The target is a DUF1540 domain-containing protein from Aminipila.

Target sequence: MPALQCTVVPCSYNEKGCCCRPSIQVKGQTAHVSTDTACQSFAEKTQNQMISGVQYHSPNQSLSVDCDAHRCVYNKDQKCSAESVAINYGYSGTECSSFKQS

Starting binder sequence: SRLRRRRRIERFVRDLYRAWEAHEKLGEKVDMNEFYERIAGFSSEERLELVDELEKRLPKKFARPLSNLIRVIKARDPKFAMLYAEKLAAQ

Computed backbone of the complex, before any changes:
């Protein structure tokens, strides 16, 4: 399971650079560069989502990463085999900054 | 001071424009985290001035990445989010 670093502060699941989900889906079936990828599990934070508090688990430092970016050197059978994965909120939105084309 | 603040904002706008143009023209990667770190050094009021300048001066082709940038600022700074919402409501 990759270690995850996520700077997507606008995401409901982001806590202190970690993700509260047990797994994420990275979209990038046609990706040639990292900016062509996206975190499909992203959920934009709203004020109403925080009114009742969050009833979920502690943020995960490592988690399962499902990914359809088949051109990425780390993709093995639609799973990420990298030791660490960075998800950032960049020019086009969420992106996997660890994407590396073979 | 007001002059120092203005110079910081002018430099940020110039640097961001150059980075986004290089991305669009040359395919160069933009490290938005560097810009977010610089914004962390601004006050909420300074961030509002910065966003106002970006909205005025950036070409329309950058509307989407600008919206993404504003989204990050709002997520990190609730006071900015309130000030920005008040500004939009007054227009």
């Amino acid at each position: 399971m990759p270690a995850l670093q996520c700077t997507v502060v606008p995401c409901s699941y982001n806590e202190k650079g970690c993700c509260c989900r047990p797994s994420i889906q990275v979209k990038g079936q046609t990706a040639h560069v990292s900016t062509d990828t996206a975190c499909q599990s992203f959920a934009e934070k709203t004020q109403n989502q925080m009114i009742s508090g969050v009833q979920y688990h502690s943020p995960n430092q490592s988690l399962s990463v499902d990914c359809d970016a088949h051109r990425c050197v780390y993709n093995k059978d639609q799973k990420c085999s990298a030791e660490s994965v960075a998800i950032n909120y960049g020019y086009s939105g969420t992106e996997c900054s660890s994407f590396k084309q073979s | 001071s007001r002059l120092r603040r203005r110079r910081r904002i002018e430099r940020f706008v110039r640097d961001l424009y150059r980075a986004w143009e290089a991305h669009e023209k040359l395919g160069e990667k933009v490290d938005m985290n560097e810009f977010y770190e610089r914004i962390a050094g601004f006050s909420s009021e300074e961030r509002l001035e910065l966003v106002d300048e970006l909205e005025k001066r950036l070409p329309k082709k950058f509307a989407r990445p600008l919206s993404n940038l504003i989204r990050v600022i709002k997520a990190r700074d609730p006071k900015f989010a309130m000030l920005y919402a008040e500004k939009l409501a007054a227009q």

Every structure and binding outcome described here is computed rather than measured.

## Variant 1: W20F/V72L

Q: Is the W20F/V72L variant worth pursuing for binding?

A: Yes, it is predicted to bind better than the starting design. In binder helix 1, Phe20 rests against target Tyr91, as tryptophan did. In helix 4, the longer Leu72 keeps target Pro10 and Tyr89 and also reaches Phe42. The binder shifts, and its Met32 forms a backbone hydrogen bond with target Tyr89. Either mutation could be responsible. Both carry forward into the reference, the best design so far, on which each new variant is built and judged.

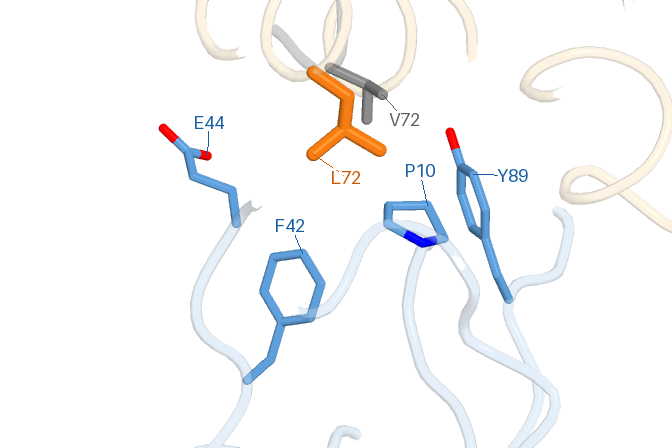
V72L near target Pro10, Phe42, Glu44 and Tyr89, with the old binder overlaid on the new pose, the old side chain gray, the new one orange and target residues blue. Here and below, any dashes link polar atoms that lie close in one sampled model; some don't hold up in repeat predictions, and the text doesn't count them.

## Variant 2: R76N

Q: Should I prioritize R76N when choosing which binders to make?

A: No, predicted binding falls sharply. Binder Arg76, in helix 4, only grazes target Lys45, Thr46 and Gln47, yet with the shorter, neutral asparagine the binder cannot be placed reliably. Such light contacts do not explain the loss.

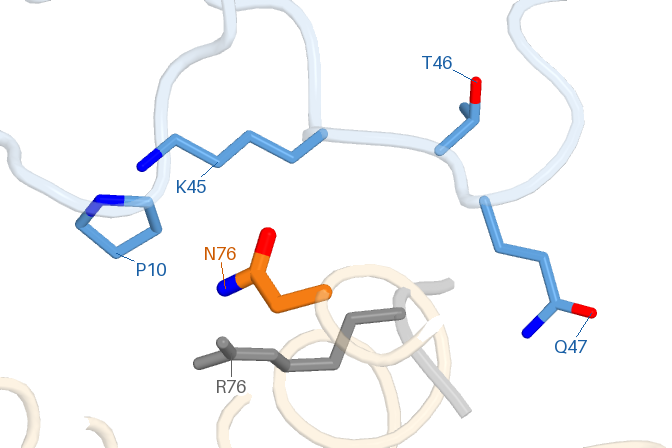
R76N with target Pro10, Lys45, Thr46 and Gln47.

## Variant 3: D31T/Y36L

Q: In the computational model, does D31T/Y36L tighten or loosen the complex?

A: It loosens it greatly. Binder Tyr36, in helix 2, lies against target Val9 and Pro10, while the binder's loop residue Asp31 brushes target Tyr89. Neither replacement keeps a stable contact, and the binder moves. Leucine may be too short to stand in for the ring, though its effect is not isolated.

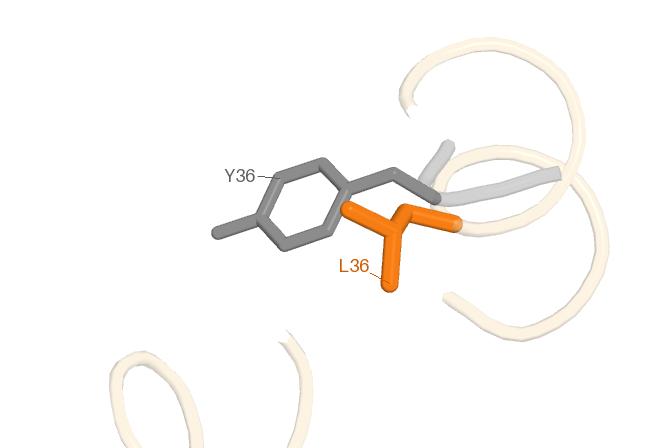
Y36L, with the old binder overlaid on the new pose and no target residue close enough to draw.

## Variant 4: L72E

Q: Tighter or looser binding after L72E?

A: Much looser, the model predicts. Binder Glu72 retains target Tyr89 but gives up Pro10 and Phe42, and the shifted binder loses its Met32 backbone bond. A charged carboxylate is probably costly to bury in this nonpolar patch.

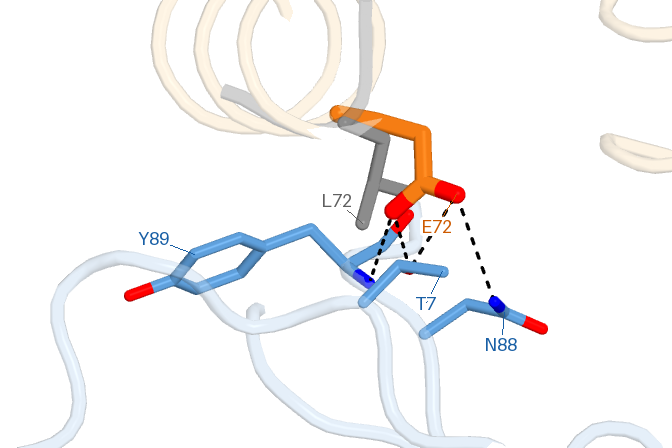
L72E with target Thr7, Asn88 and Tyr89, the old binder overlaid on the new pose.

## Variant 5: F20I/E37D

Q: Would F20I/E37D likely compromise the binder's hold on the target?

A: Yes, the predicted hold is far weaker. Binder Ile20 only skims target Tyr91, and Asp37 in binder helix 2 hardly reaches target Val9, whereas their predecessors packed there. Binder Phe62 also loses Tyr91. Both smaller side chains plausibly leave gaps.

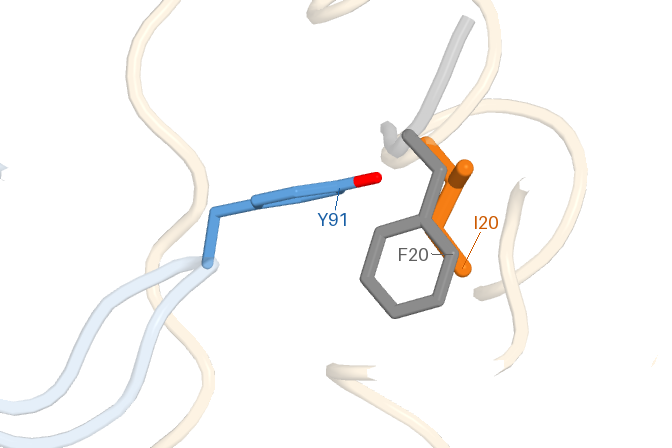
F20I beside target Tyr91.

## Variant 6: K61A/R76V

Q: Is K61A/R76V worth pursuing for binding?

A: No, it is predicted to bind far worse. Binder loop position 61 still grazes target Tyr91, and binder Val76 keeps faint contact with target Lys45 and Gln47 but not Thr46. The harm may be indirect: binder Phe62 leaves Tyr91, and binder Asn33 loses its hydrogen bond to the target's Val9 backbone.

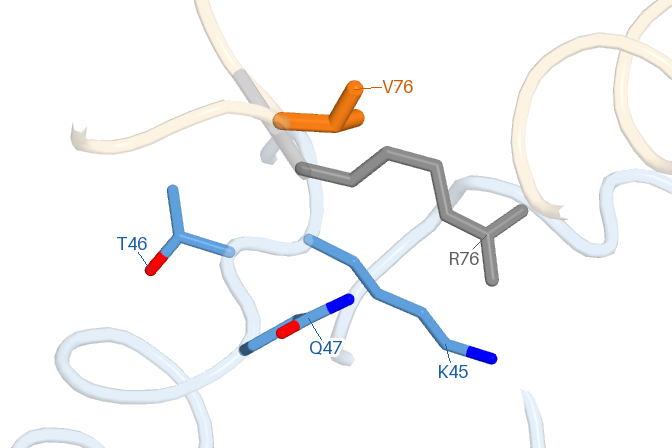
R76V with target Lys45, Thr46 and Gln47.

## Variant 7: R64K/R76K

Q: Should R64K/R76K be a priority to make?

A: No, predicted binding falls. Both helix 4 mutations preserve positive charge. Binder Lys64 newly brushes target Ser92, and binder Lys76 stays near target Lys45 and Gln47 but loses Thr46. Target Tyr91 trades binder Phe62 for Glu24. These mixed changes offer no clear cause.

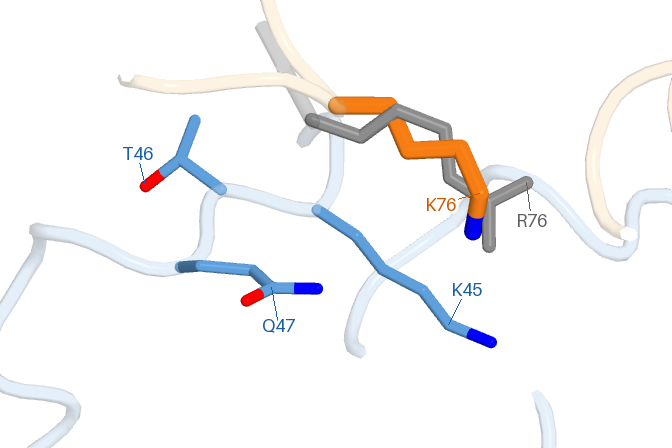
R76K with target Lys45, Thr46 and Gln47.

## Variant 8: V30N/Y36F

Q: Does V30N/Y36F tighten or loosen the modelled complex?

A: It loosens it severely, leaving no dependable placement. In the reference, the binder's loop residue Val30 touches target Tyr91, and its Tyr36 covers target Val9 and Pro10. Making position 30 polar, removing the hydroxyl at 36, or both could be responsible.

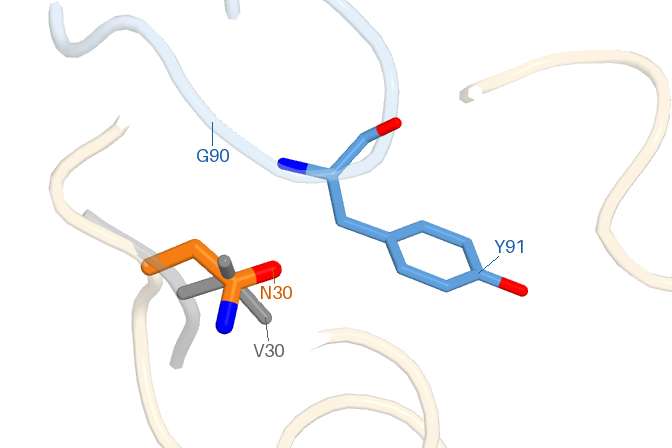
V30N with target Gly90 and Tyr91.

## Variant 9: F20L/L72M

Q: Tighter or looser binding after F20L/L72M?

A: Looser, by prediction. Binder Leu20 still meets target Tyr91, while binder Met72 keeps target Pro10 and Tyr89 and swaps Phe42 for Val9. The binder shifts and loses its Met32 backbone bond. Both replacements are hydrophobic, which suggests that shape matters too.

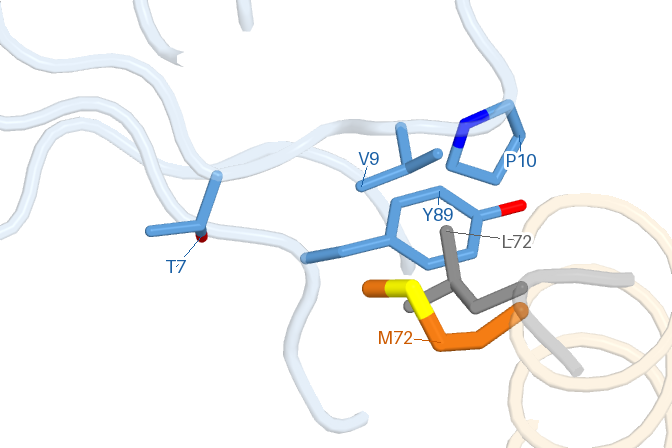
L72M with target Thr7, Val9, Pro10 and Tyr89, the old binder overlaid on the new pose.

## Variant 10: N33T/A75S

Q: Would N33T/A75S likely compromise the binder's hold?

A: Yes, badly, in the model. Asn33, in binder helix 2, hydrogen-bonds to target Thr7 and Val9 and lies against Val9 and Tyr89; threonine keeps only the bond to the Thr7 backbone. In helix 4, Ser75 replaces alanine's packing against target Glu44 with hydrogen bonds to Glu44 and the backbones of target Lys45 and Gln47. Extra hydrogen bonds need not pay off, perhaps because polar groups must shed water to form them.

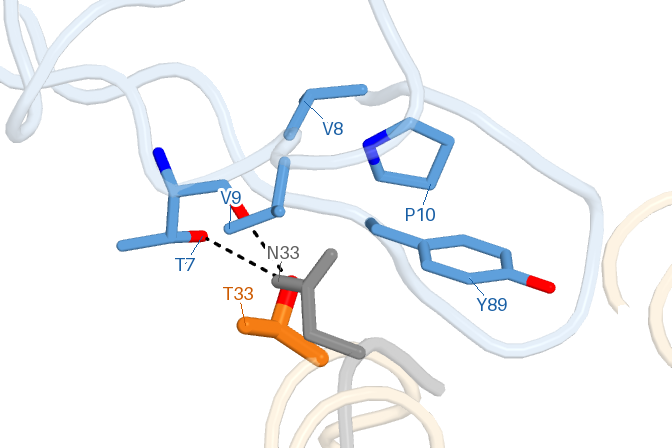
N33T with target Thr7, Val8, Val9, Pro10 and Tyr89.

## Variant 11: Y36V/L72W

Q: Is the Y36V/L72W variant worth pursuing?

A: No, its computed binding is far worse. Binder Val36 meets target Tyr89 instead of Val9 and Pro10. Binder Trp72 covers that pair but abandons target Phe42 and Tyr89. Moving bulk from one helix to the other apparently fails to reproduce the fit.

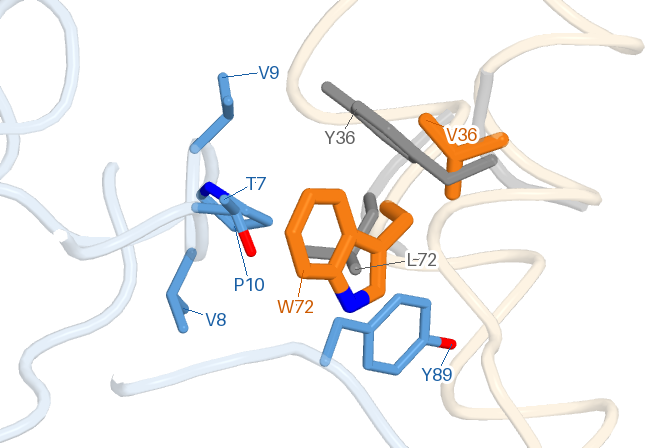
Y36V/L72W with target Thr7, Val8, Val9, Pro10 and Tyr89, the old binder overlaid on the new pose.

## Variant 12: N68F

Q: Should I prioritize N68F when choosing which binders to make?

A: Yes, predicted binding rises. Asn68, in binder helix 4, makes only glancing contact with target Tyr89 and Gly93. Phenylalanine settles against both and against target Phe42. The ring probably fills nonpolar space that the small amide left open. N68F joins W20F/V72L in the reference.

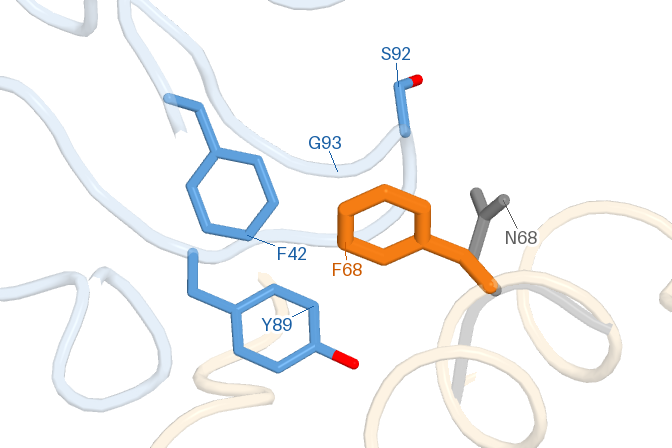
N68F with target Phe42, Tyr89, Ser92 and Gly93.

## Variant 13: R57K

Q: In the model, does R57K tighten or loosen the complex?

A: Neither; the modelled complex holds about as well. Position 57, in binder helix 3, keeps its charge and has no lasting target contact with either side chain. The mutation is not carried forward.

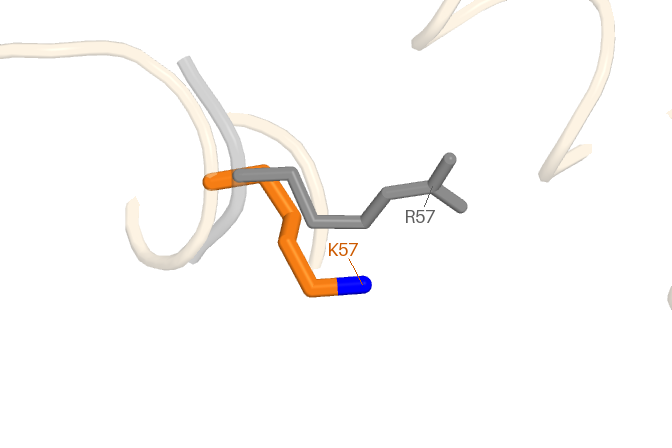
R57K, with no target residue close enough to draw.

## Variant 14: M32I/L72Y

Q: Tighter or looser binding after M32I/L72Y?

A: Looser, according to the prediction. In binder helix 2, Ile32 retains target Gly90 but loses methionine's packing and backbone bond with target Tyr89. Binder Tyr72 keeps Tyr89 and exchanges target Pro10 and Phe42 for Val9. The pose shifts, perhaps because of branching near the backbone at 32 or added bulk at 72.

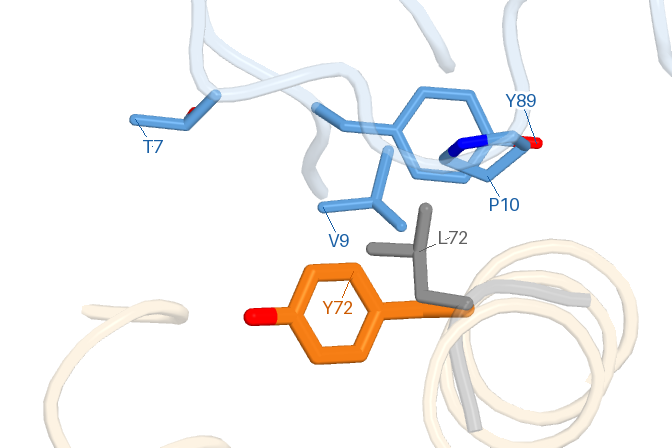
L72Y with target Thr7, Val9, Pro10 and Tyr89, the old binder overlaid on the new pose.

## Variant 15: F62Q

Q: Would F62Q likely compromise the hold on the target?

A: Yes, the expected hold is much weaker. Phe62 reaches from a binder loop to target Tyr91, and with glutamine no trustworthy arrangement emerges. A flexible polar amide probably cannot replace this part of the nonpolar pocket around the tyrosine.

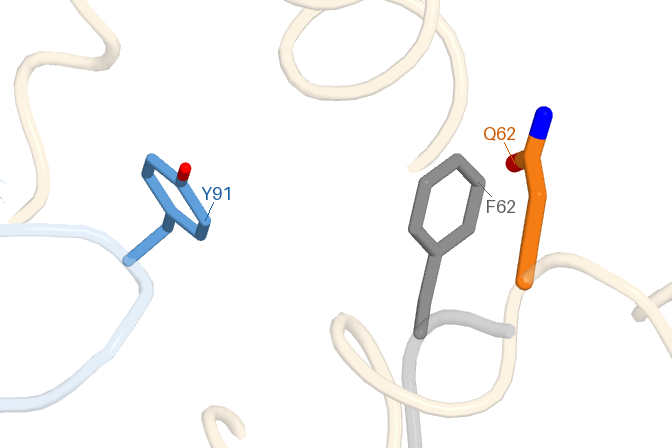
F62Q beside target Tyr91.

## Variant 16: Y36R

Q: Is Y36R worth pursuing for binding?

A: No, it is predicted to bind far worse. Binder Tyr36 sits against target Val9 and Pro10, whereas the arginine variant has no reliable docking position. Those hydrocarbon side chains offer no partner for a positive charge, which may explain the loss.

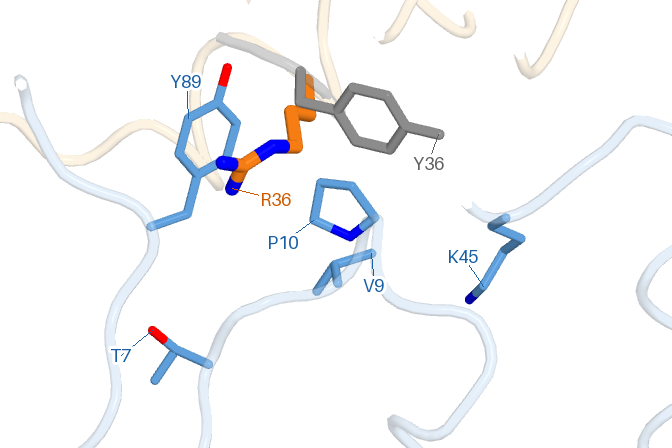
Y36R overlaid on the reference pose, with target Thr7, Val9, Pro10, Lys45 and Tyr89.

## Variant 17: R38Q/R71L

Q: Should R38Q/R71L be a priority to make?

A: Yes, predicted binding rises. Position 38, in binder helix 2, has no persistent target contact before or after. In helix 4, Leu71 gives up arginine's salt bridge to target Glu44 but still lies against it and adds target Pro10. The binder resettles, its His23 reaching target Thr35 and its Glu24 hydrogen-bonding to target Tyr91. Nonpolar packing may outweigh the salt bridge, though neither mutation is tested alone. Both enter the reference.

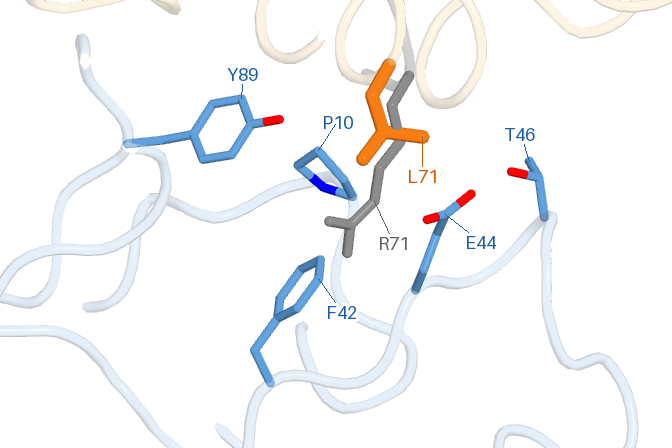
R71L with target Pro10, Phe42, Glu44, Thr46 and Tyr89, the old binder overlaid on the new pose.

## Variant 18: H23Y/L72I

Q: Does H23Y/L72I tighten or loosen the modelled complex?

A: It loosens it greatly. Tyr23, in binder helix 1, keeps histidine's contacts with target Thr35 and Tyr91 and adds a hydrogen bond to Asp36. Binder Ile72, however, touches only target Tyr89, where leucine also covers Val9 and Pro10. The binder moves and loses its Met32 backbone bond. These losses plausibly outweigh the new bond.

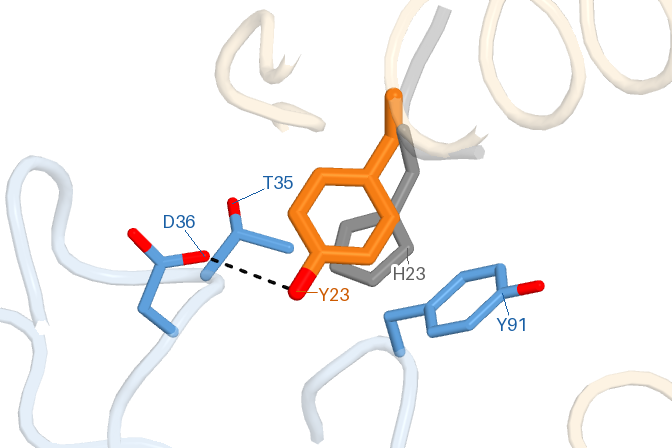
H23Y with target Thr35, Asp36 and Tyr91, the old binder overlaid on the new pose.

## Variant 19: M32T/L72G

Q: Tighter or looser binding after M32T/L72G?

A: Far looser in the prediction, with the binder's position left uncertain. Threonine shortens the binder side chain lying on target Tyr89 and Gly90, and glycine removes the one covering target Val9, Pro10 and Tyr89. Glycine may also destabilize helix 4.

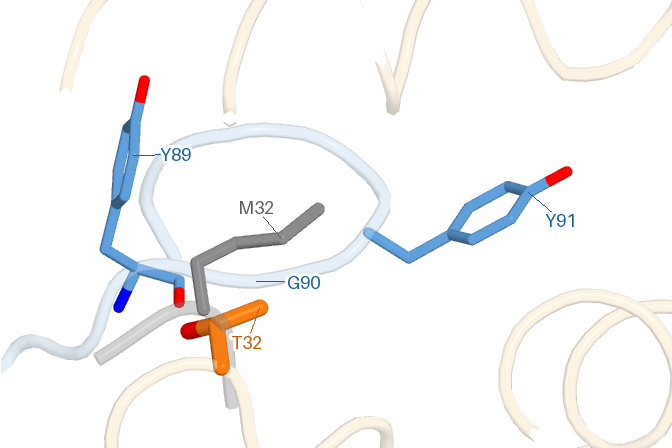
M32T overlaid on the reference pose, with target Tyr89, Gly90 and Tyr91.

## What this target wants from a binder

The best design is variant 17, which carries W20F/R38Q/N68F/R71L/V72L and is predicted to bind far better than the start, with a confidently modelled interface.

Final binder sequence: SRLRRRRRIERFVRDLYRAFEAHEKLGEKVDMNEFYEQIAGFSSEERLELVDELEKRLPKKFARPLSFLILLIKARDPKFAMLYAEKLAAQ

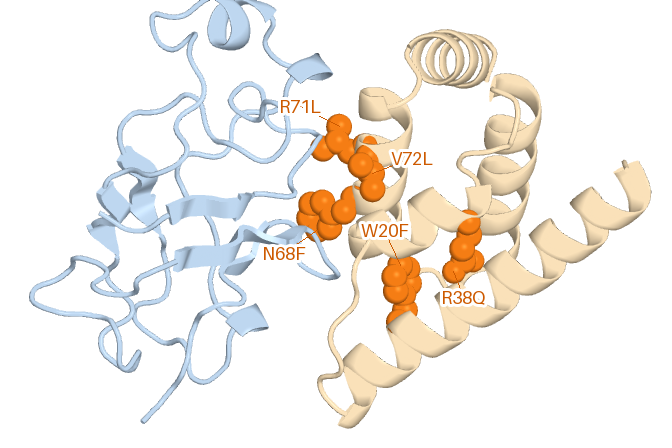
The final complex, with the target pale blue, the binder pale orange and side chains that differ from the start as orange spheres.

The predictions favor a largely nonpolar pocket around target Tyr91, built from binder Phe20, His23, Val30, Phe62, Pro65 and Phe68, with a hydrogen bond from Glu24. Single mutations support phenylalanine over a polar amide at both 62 and 68.

They also favor hydrophobic cover for target Val9, Pro10 and Tyr89, supplied by binder Phe68, Leu71, Leu72 and Ala75. Every variant that replaces Leu72 fares worse, although only glutamate is tested alone. Binder Met32 and Asn33 add hydrogen bonds to target Tyr89 and Thr7, respectively, and loss of the Met32 backbone bond recurs in variants with weaker predicted binding.

The models argue against charged replacements such as Glu72 or Arg36, and against trimming the side chains that surround target Tyr91. They also favor keeping binder Tyr36 and Arg76: every variant that changes either does worse, even though the final contacts do not fully explain why.